Researcher: What is the target?

Modeller: The gamma subunit of sarcosine oxidase from Tropicimonas, possibly just one domain of it. The site spans strands and loops, mixing charged residues such as Arg31, Glu70 and Arg139 with hydrophobic Leu97, Pro146 and Phe162. Every structure and outcome here is computed rather than measured, however plausible it sounds.

Researcher: The target sequence is: MSDAARVTAVASGAPAAQVDCLPIQGMITLRGQPTEVAEAIRAATGCGLPEQRGIVFEGERGVAWMSPDEWLLLMPQEMVSECLATLAGELSSSHHLAVEVSDARAMFRISGTGAREALARVCPVDLSPATFAAGEIRRTRLAQVPAAFWIGADGAFRLVCFRSVARYAQDVLENAASGAPVGFFPEG

The starting design, a 68-residue minibinder, is: SIVTEELRKKLIKYYKNKYDFDGEEKQKIFKEAVKKNKTIEDLLEDLKKYYDPGVILDLKEYIMYLGV

A model of the two together, with the target as the first chain:
Amino acid sequence: MSDAARVTAVASGAPAAQVDCLPIQGMITLRGQPTEVAEAIRAATGCGLPEQRGIVFEGERGVAWMSPDEWLLLMPQEMVSECLATLAGELSSSHHLAVEVSDARAMFRISGTGAREALARVCPVDLSPATFAAGEIRRTRLAQVPAAFWIGADGAFRLVCFRSVARYAQDVLENAASGAPVGFFPEG
Amino acid sequence: SIVTEELRKKLIKYYKNKYDFDGEEKQKIFKEAVKKNKTIEDLLEDLKKYYDPGVILDLKEYIMYLGV
Repeated sequence: MSDAARVTAVASGAPAAQVDCLPIQGMITLRGQPTEVAEAIRAATGCGLPEQRGIVFEGERGVAWMSPDEWLLLMPQEMVSECLATLAGELSSSHHLAVEVSDARAMFRISGTGAREALARVCPVDLSPATFAAGEIRRTRLAQVPAAFWIGADGAFRLVCFRSVARYAQDVLENAASGAPVGFFPEG
Repeated sequence: SIVTEELRKKLIKYYKNKYDFDGEEKQKIFKEAVKKNKTIEDLLEDLKKYYDPGVILDLKEYIMYLGV
């Protein structure tokens, strides 16, 4: 590792959290009525309909609750076309909208023992483990912009926001990750 | 693809908590759009002074869903 990279890591204070902007992820916004979309969601993703503020995964495919009539479907980008076709077939007689948004969103991975505290610094959400755990999603503001986050299979946070504000979001997250002492002091 | 009173009410109700669409300045924009029979495209352009492109795209997607 270069001296510059090493200095950057040390200069950010304790390496309590690390922020990575992920490659483009396959994403579909699906709008419709819950009772009408549930079978289509299962056909396209293998997932049952998540509960309010829930997110569920079957392998690499997932479904996040975004609002009473809106879900975000997650999958490898190469599966998006097939999933759209499945949704169109299943919902041909139901009012709905399914739109690929892979390029319109950015996704970040926030990892490390200070990740919860870093997010808590910039999101108005109670992130204590008693109030936010795996299987849940929060739609909130990341400082000034809309965002949503959940805990991924690897235990790290995933955060999605609009692609148009990805650079702003990364700056906010990195500053939060490198900020002054966090409120919780994990063992390392 | 004209902004109707019905569309205005739906958008404000749906987005008031998400994007503060019930704020005074935004309500003026919506009311003018209805009064002057503005197109949806004109409405979206007027809202760009308050919102980044991602919010505008989300709004466009919801309007698409409503079938207007």

How is binding affected by F21Y+E32K?

Modeller: Positively, the prediction says, so this becomes the reference, the design to beat. Binder loop residue 21 goes from no steady contact to grazing target Pro146, while position 32, in helix 2, makes none either way. Binder Tyr14 loses hydrogen bonds to target Ser67 and Asp69, so the contacts hardly explain the gain.

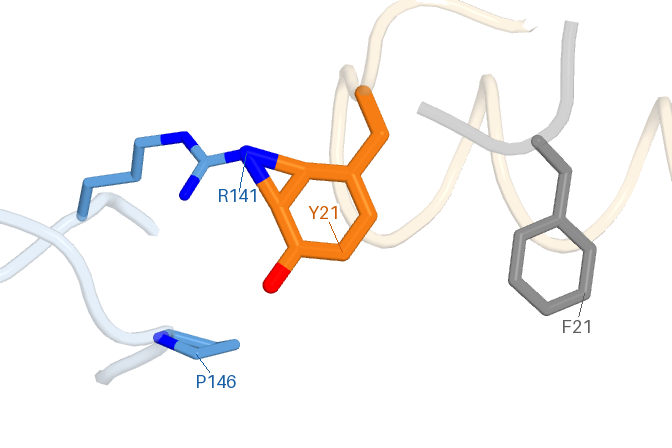
F21Y near target Arg141 and Pro146, with the old binder laid onto the new pose, the old side chain gray, the new orange and target residues blue. Each close-up shows one of several predicted models, with close polar atoms joined by dashes; the text goes by what most predictions agree on, which may be fewer bonds.

Researcher: Does K18R+D58N bind less or more avidly than the reference?

Modeller: Far less avidly, as modelled. In binder helix 1, Arg18 keeps the lysine's salt bridge to target Glu70. In helix 4, Asn58 still lies against target Phe162 but loses the aspartate's salt bridge to Arg31. I suspect that missing charge.

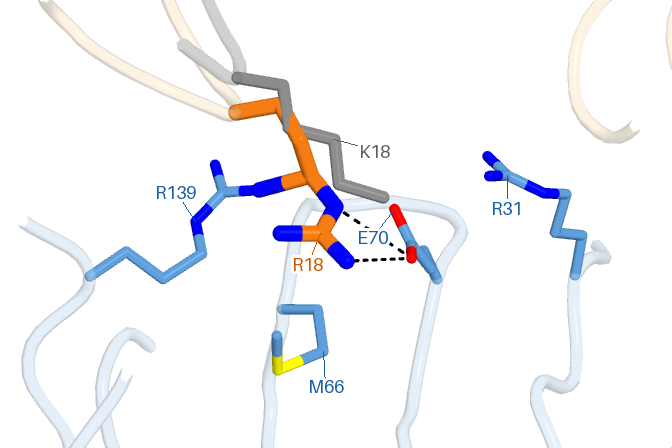
K18R with target Arg31, Met66, Glu70 and Arg139.

Researcher: Can I order K18R+D20E+E61Q without worrying about losing binding?

Modeller: Binding is predicted to improve, and this becomes the reference. Binder Arg18 holds the bridge to target Glu70, loop residue 20 still only brushes target Arg141, and residue 61 in helix 4 stays peripheral. No new contact accounts for the gain, but arginine is evidently tolerable at 18, which points to D58N in the previous step.

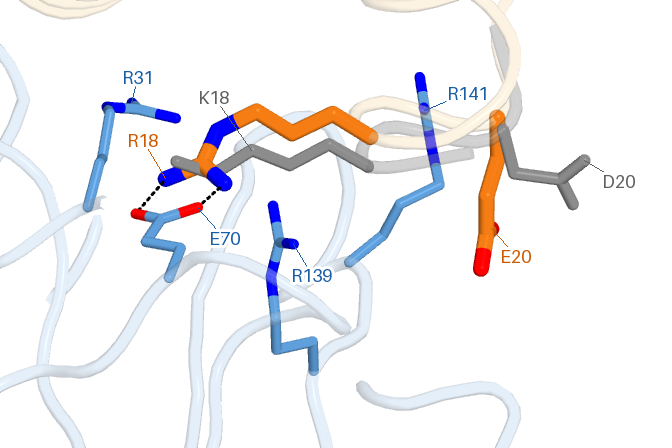
K18R and D20E with target Arg31, Glu70, Arg139 and Arg141.

Researcher: Is Y21L+P53M worth pursuing for binding?

Modeller: No, it is predicted to bind far worse, with no reliable pose. Binder Tyr21 only skims target Arg141 in the reference, while Pro53 starts helix 4 against target Ser164. Such modest contacts don't explain the collapse.

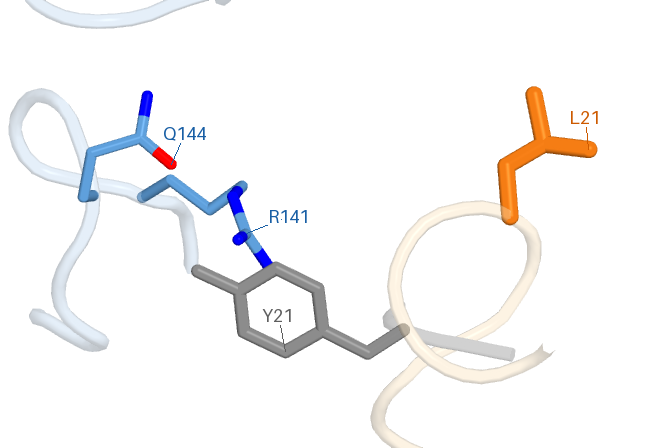
Y21L laid onto the earlier design's pose, near target Arg141 and Gln144.

Researcher: True or false: Y14F+Y21D would outperform the reference.

Modeller: False, the predictions roughly tie, and the reference stays. Removing the hydroxyl from binder Tyr14, in helix 1, costs a hydrogen bond to target Arg31. Residue 21 is marginal to target Arg141 either way. Neither tyrosine seems essential in this pose.

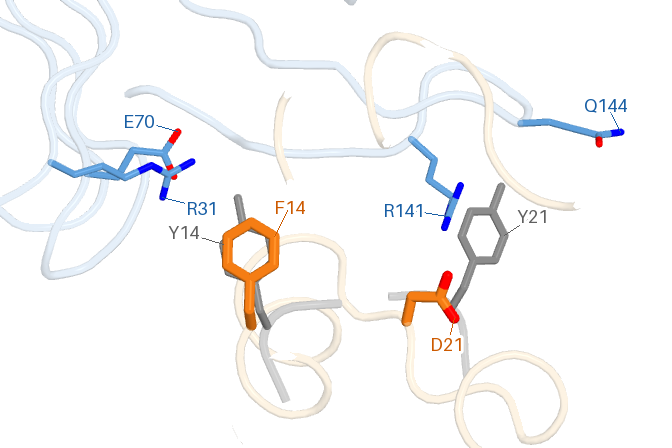
Y14F and Y21D with target Arg31, Glu70, Arg141 and Gln144.

Researcher: Report the expected binding outcome of R18Y+Y62P.

Modeller: Likely severely impaired, and no convincing pose emerges. Tyrosine cannot reproduce binder Arg18's salt bridge to target Glu70. Proline removes the ring that binder Tyr62 rests on target Arg31, and may distort helix 4. Either could be responsible.

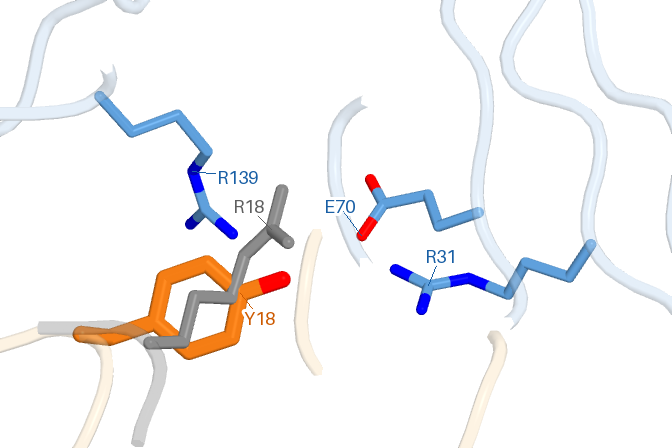
R18Y laid onto the earlier design's pose, with target Arg31, Glu70 and Arg139.

Researcher: What does Y19W+Y65N do to binding?

Modeller: It lowers predicted binding, and the pose shifts. Binder Tyr65, in helix 4, nestles among target Arg31, Gly32, His95, His96 and Leu97. Asparagine hydrogen-bonds there but keeps only the packing against Leu97. In the binder loop, Trp19 still covers target Pro146 and Phe162 but loses a backbone hydrogen bond to Arg141. The smaller side chain at 65 plausibly leaves its niche underfilled.

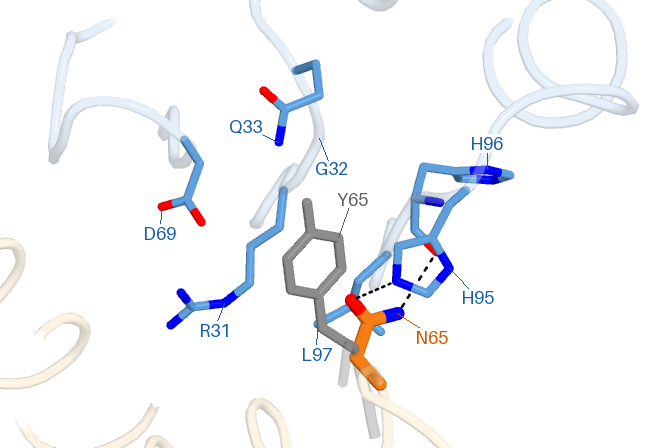
Y65N with target Arg31, Gly32, His95, His96 and Leu97.

Researcher: Would V3I+N37S bind less or more avidly?

Modeller: Far more avidly, by prediction, making it the reference. Neither binder loop position touches the target steadily, before or after. Elsewhere, binder Asn17 now meets target Pro68, and binder Glu20 gains a salt bridge to target Arg53 and leans on Arg139, though hydrogen bonds from binder Tyr14 and Arg18 disappear. Any effect is presumably indirect, perhaps through how the binder's fold settles.

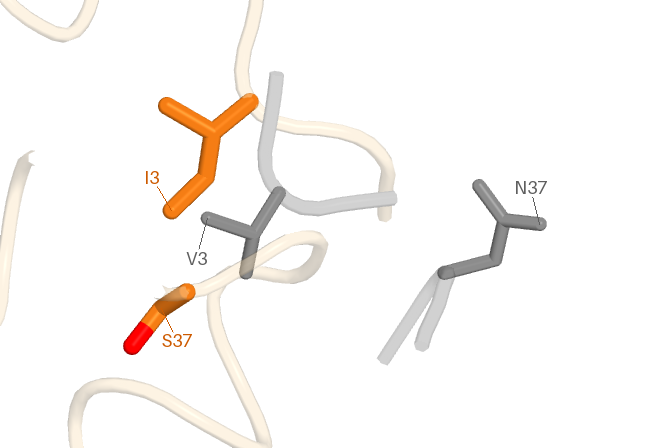
V3I and N37S, with no target residue close enough to draw.

Researcher: Could I order Y15F+Y21D+S37N and expect to keep binding?

Modeller: No, predicted binding drops. Binder Tyr21 now lies along target Arg139, Thr140 and Arg141, and aspartate trades that for a salt bridge to Arg141. Binder Phe15, in helix 1, loses a glancing contact with that arginine, and binder Glu20 loses its bridge to target Arg53. The ring at 21 may matter more in this pose, but undoing the edit at 37 confounds the comparison.

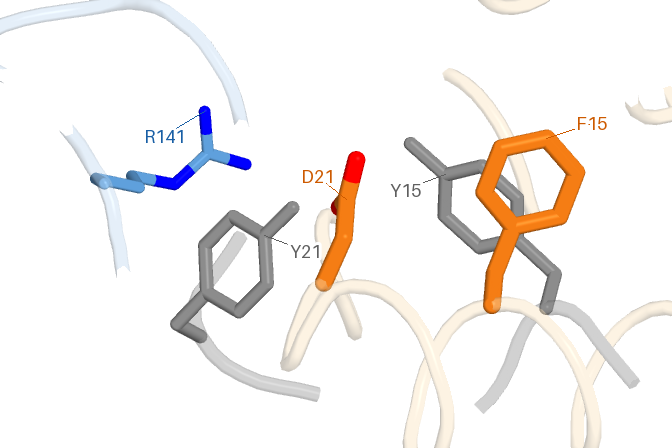
Y21D and Y15F near target Arg141, with the old binder laid onto the new pose.

Researcher: Is D22H+Y62E worth following up?

Modeller: No, its modelled binding is much worse. Histidine at binder loop position 22 gives up the aspartate's salt bridge to target Arg141. Binder Glu62 forms one with target Arg31, replacing the tyrosine's packing. An aromatic face can stack against arginine, so an opposite charge need not be the better partner, though the loss at 22 could also be the cause.

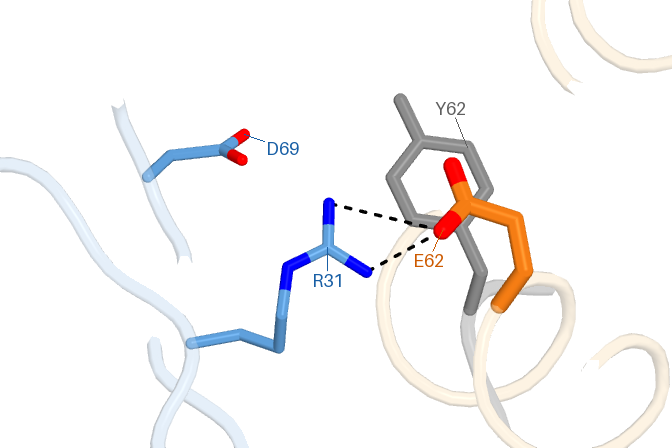
Y62E with target Arg31 and Asp69.

Researcher: True or false: E20A+Y21R+Y65L would beat the reference.

Modeller: False, it is predicted to fall far short, with no dependable placement. Binder Glu20's bridges to target Arg53 and Arg139 cannot survive as alanine. Binder Arg21 brings positive charge to an arginine-rich patch, and Leu65 removes the ring beside target His95. All three are plausible culprits.

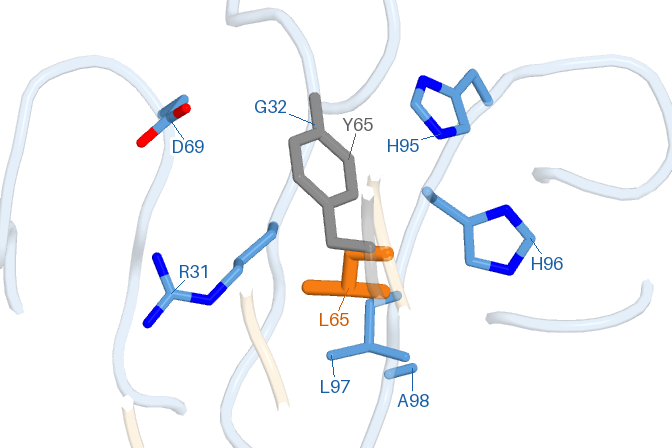
Y65L laid onto the earlier design's pose, with target Arg31, Gly32, His95, His96 and Leu97.

Researcher: Give the expected outcome of R18K+K26Y.

Modeller: Likely improved, and it takes over as the reference. Binder Lys18 keeps the bridge to target Glu70 and adds a backbone hydrogen bond to Arg139. In binder helix 2, Lys26 presses a positive charge against target Arg141, whereas tyrosine packs there without the repulsion. That relief may help, though the edits aren't separated.

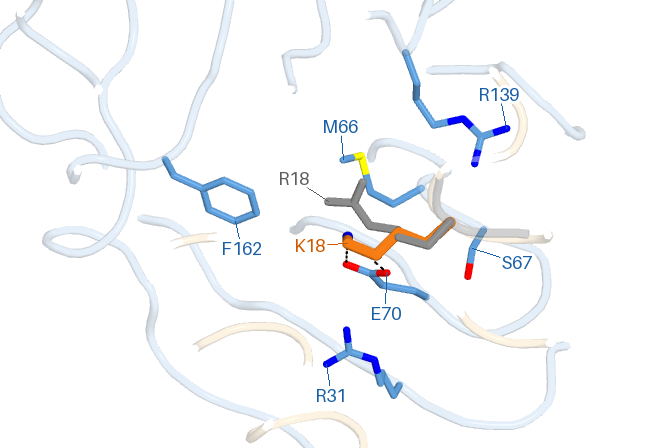
R18K with target Arg31, Glu70, Arg139 and Phe162.

Researcher: How does binding respond to Y19K+Y26H+Y62F?

Modeller: Very negatively, in the prediction. Binder Lys19 loses the tyrosine's contact with target Pro146, and binder His26 no longer holds target Arg141. Binder Phe62 still sits on target Arg31, but binder Glu20's bridge to target Arg139 goes. The lost packing at 19 and 26 is the likeliest explanation.

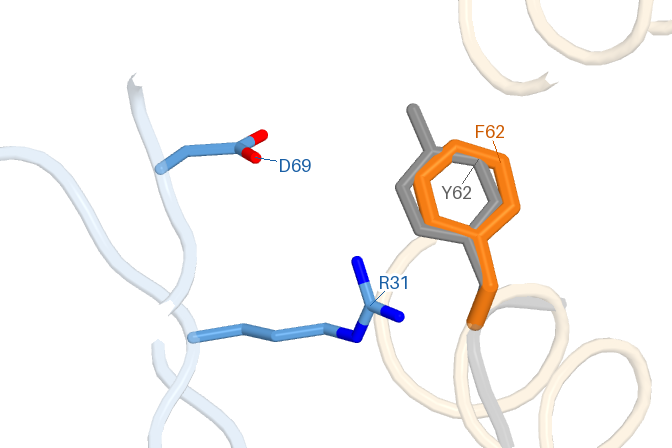
Y62F with target Arg31 and Asp69.

Researcher: Is D22E+D58N a less or more avid binder than the reference?

Modeller: Much less avid, as computed. Binder Glu22 preserves the bridge to target Arg141. Binder Asp58 bridges both target Arg31 and Arg105 in the reference, while asparagine manages only a hydrogen bond to Arg105, alongside its Phe162 contact. Both steps with D58N fare badly, suggesting that the charge matters despite target Glu70 nearby.

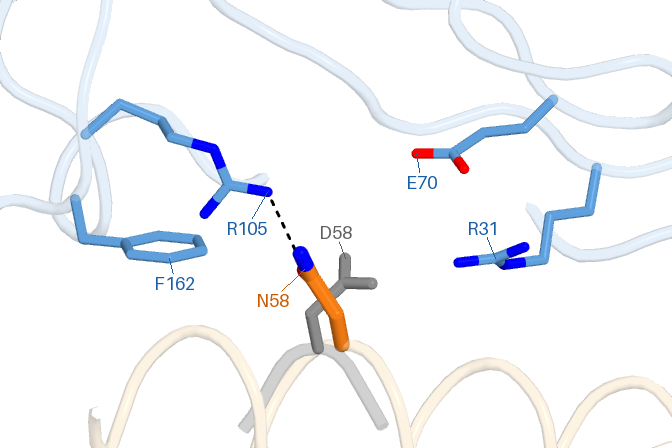
D58N with target Arg31, Glu70, Arg105 and Phe162.

Researcher: Can I order K18I+Y21D without risking binding?

Modeller: No, binding is expected to drop sharply. Binder Ile18 touches target Arg139 but forfeits the Glu70 salt bridge and the backbone hydrogen bond. Binder Asp21 bridges to target Arg53 instead of lying along the Arg139 strand. Position 18 seems to need its positive charge, though the lost ring may contribute.

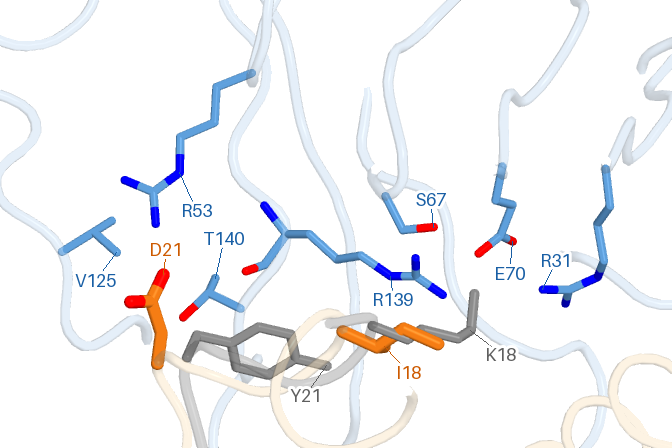
Y21D and K18I with target Arg31, Arg53, Glu70, Arg139 and Thr140.

Researcher: Does Y21D+D58E merit pursuing?

Modeller: No, it is predicted to bind worse. Binder Asp21 keeps contact with target Arg139 and Thr140 but not Arg141. Binder Glu58 retains both salt bridges, yet binder Asp52 loses its hydrogen bond to target Ser164, and binder Val55 leaves target Phe162. The longer acid may nudge helix 4 out of place.

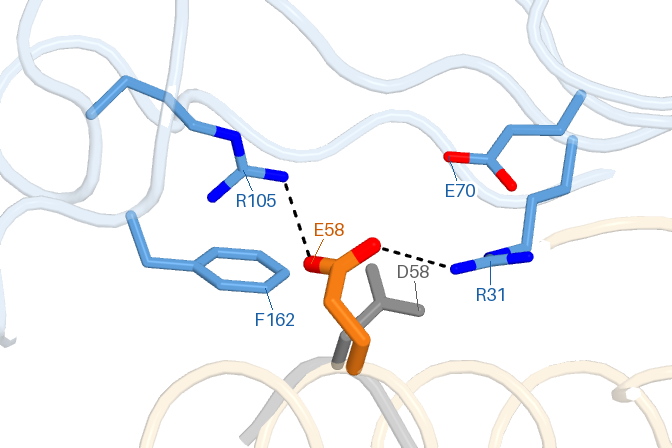
D58E with target Arg31, Glu70, Arg105 and Phe162.

Researcher: True or false: Y19F+P53E would outperform the reference.

Modeller: False, they come out about level in the prediction, so the reference stands. Binder Phe19 covers target Pro146 as tyrosine does, suggesting the hydroxyl is dispensable. Binder Glu53 has less contact with target Ser164 than proline, and binder Asp58 loses its bridge to target Arg105, with no evident net cost.

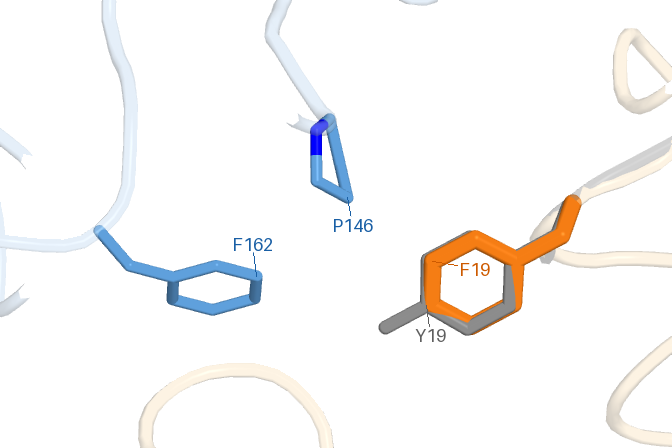
Y19F with target Pro146 and Phe162.

Researcher: Report the expected outcome of D22S+D58E+Y62F.

Modeller: Likely greatly impaired. Binder Ser22 loses the bridge to target Arg141, and binder Glu58 bridges to target Arg105 but no longer Arg31. Binder Phe62 keeps its packing, while binder Tyr26 parts from target Arg141. Weaker holds on those two arginines could explain it.

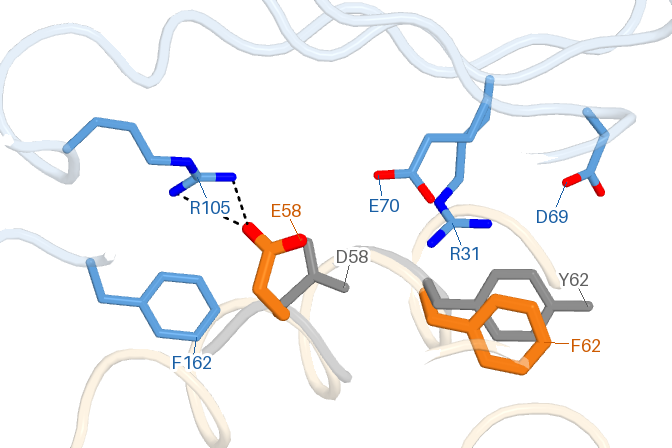
D58E and Y62F with target Arg31, Asp69, Glu70, Arg105 and Phe162.

Researcher: Which design comes out best overall?

Modeller: The reference from the R18K+K26Y step. It carries V3I+D20E+F21Y+K26Y+E32K+N37S+E61Q, has a confidently modelled interface, and is predicted to bind far better than the start.

Its sequence is: SIITEELRKKLIKYYKNKYEYDGEEYQKIFKKAVKKSKTIEDLLEDLKKYYDPGVILDLKQYIMYLGV

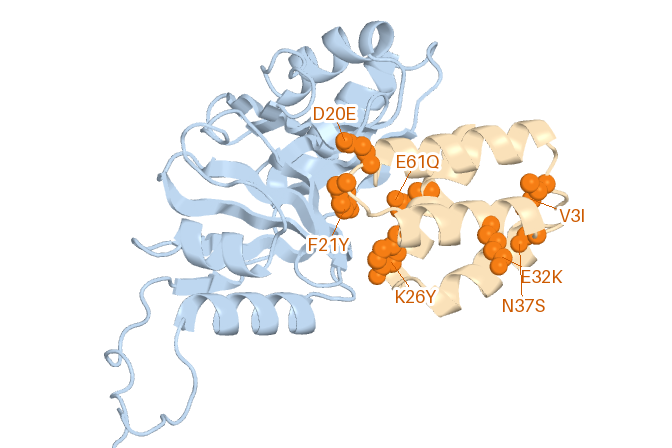
The final complex, with the target pale blue, the binder pale orange and side chains that differ from the start as orange spheres.

Researcher: So what does this target want from a binder?

Modeller: The predictions favor acids and aromatic rings around its arginines, though every step combines edits, so individual roles remain inferences. On helix 4, they favor binder Asp58 between target Arg31 and Arg105, Tyr62 against target Arg31, and Tyr65 filling the niche by target His95 and Leu97. Binder residues 52 to 55 add a hold around target Phe162 and Ser164.

At the other end, they favor lysine or arginine at binder 18 for target Glu70, and tyrosine or phenylalanine at binder 19 for target Pro146. Binder Glu20 and Asp22 supply the acids, and Tyr21 and Tyr26 the rings, for the patch of target Arg53, Arg139 and Arg141.

They argue against neutralizing binder 18 or 22, neutralizing or lengthening Asp58, shrinking Tyr65, or trading a well-packed ring for a charge. Positions off the interface deserve attention too, since the largest predicted gain comes from edits with no steady target contact.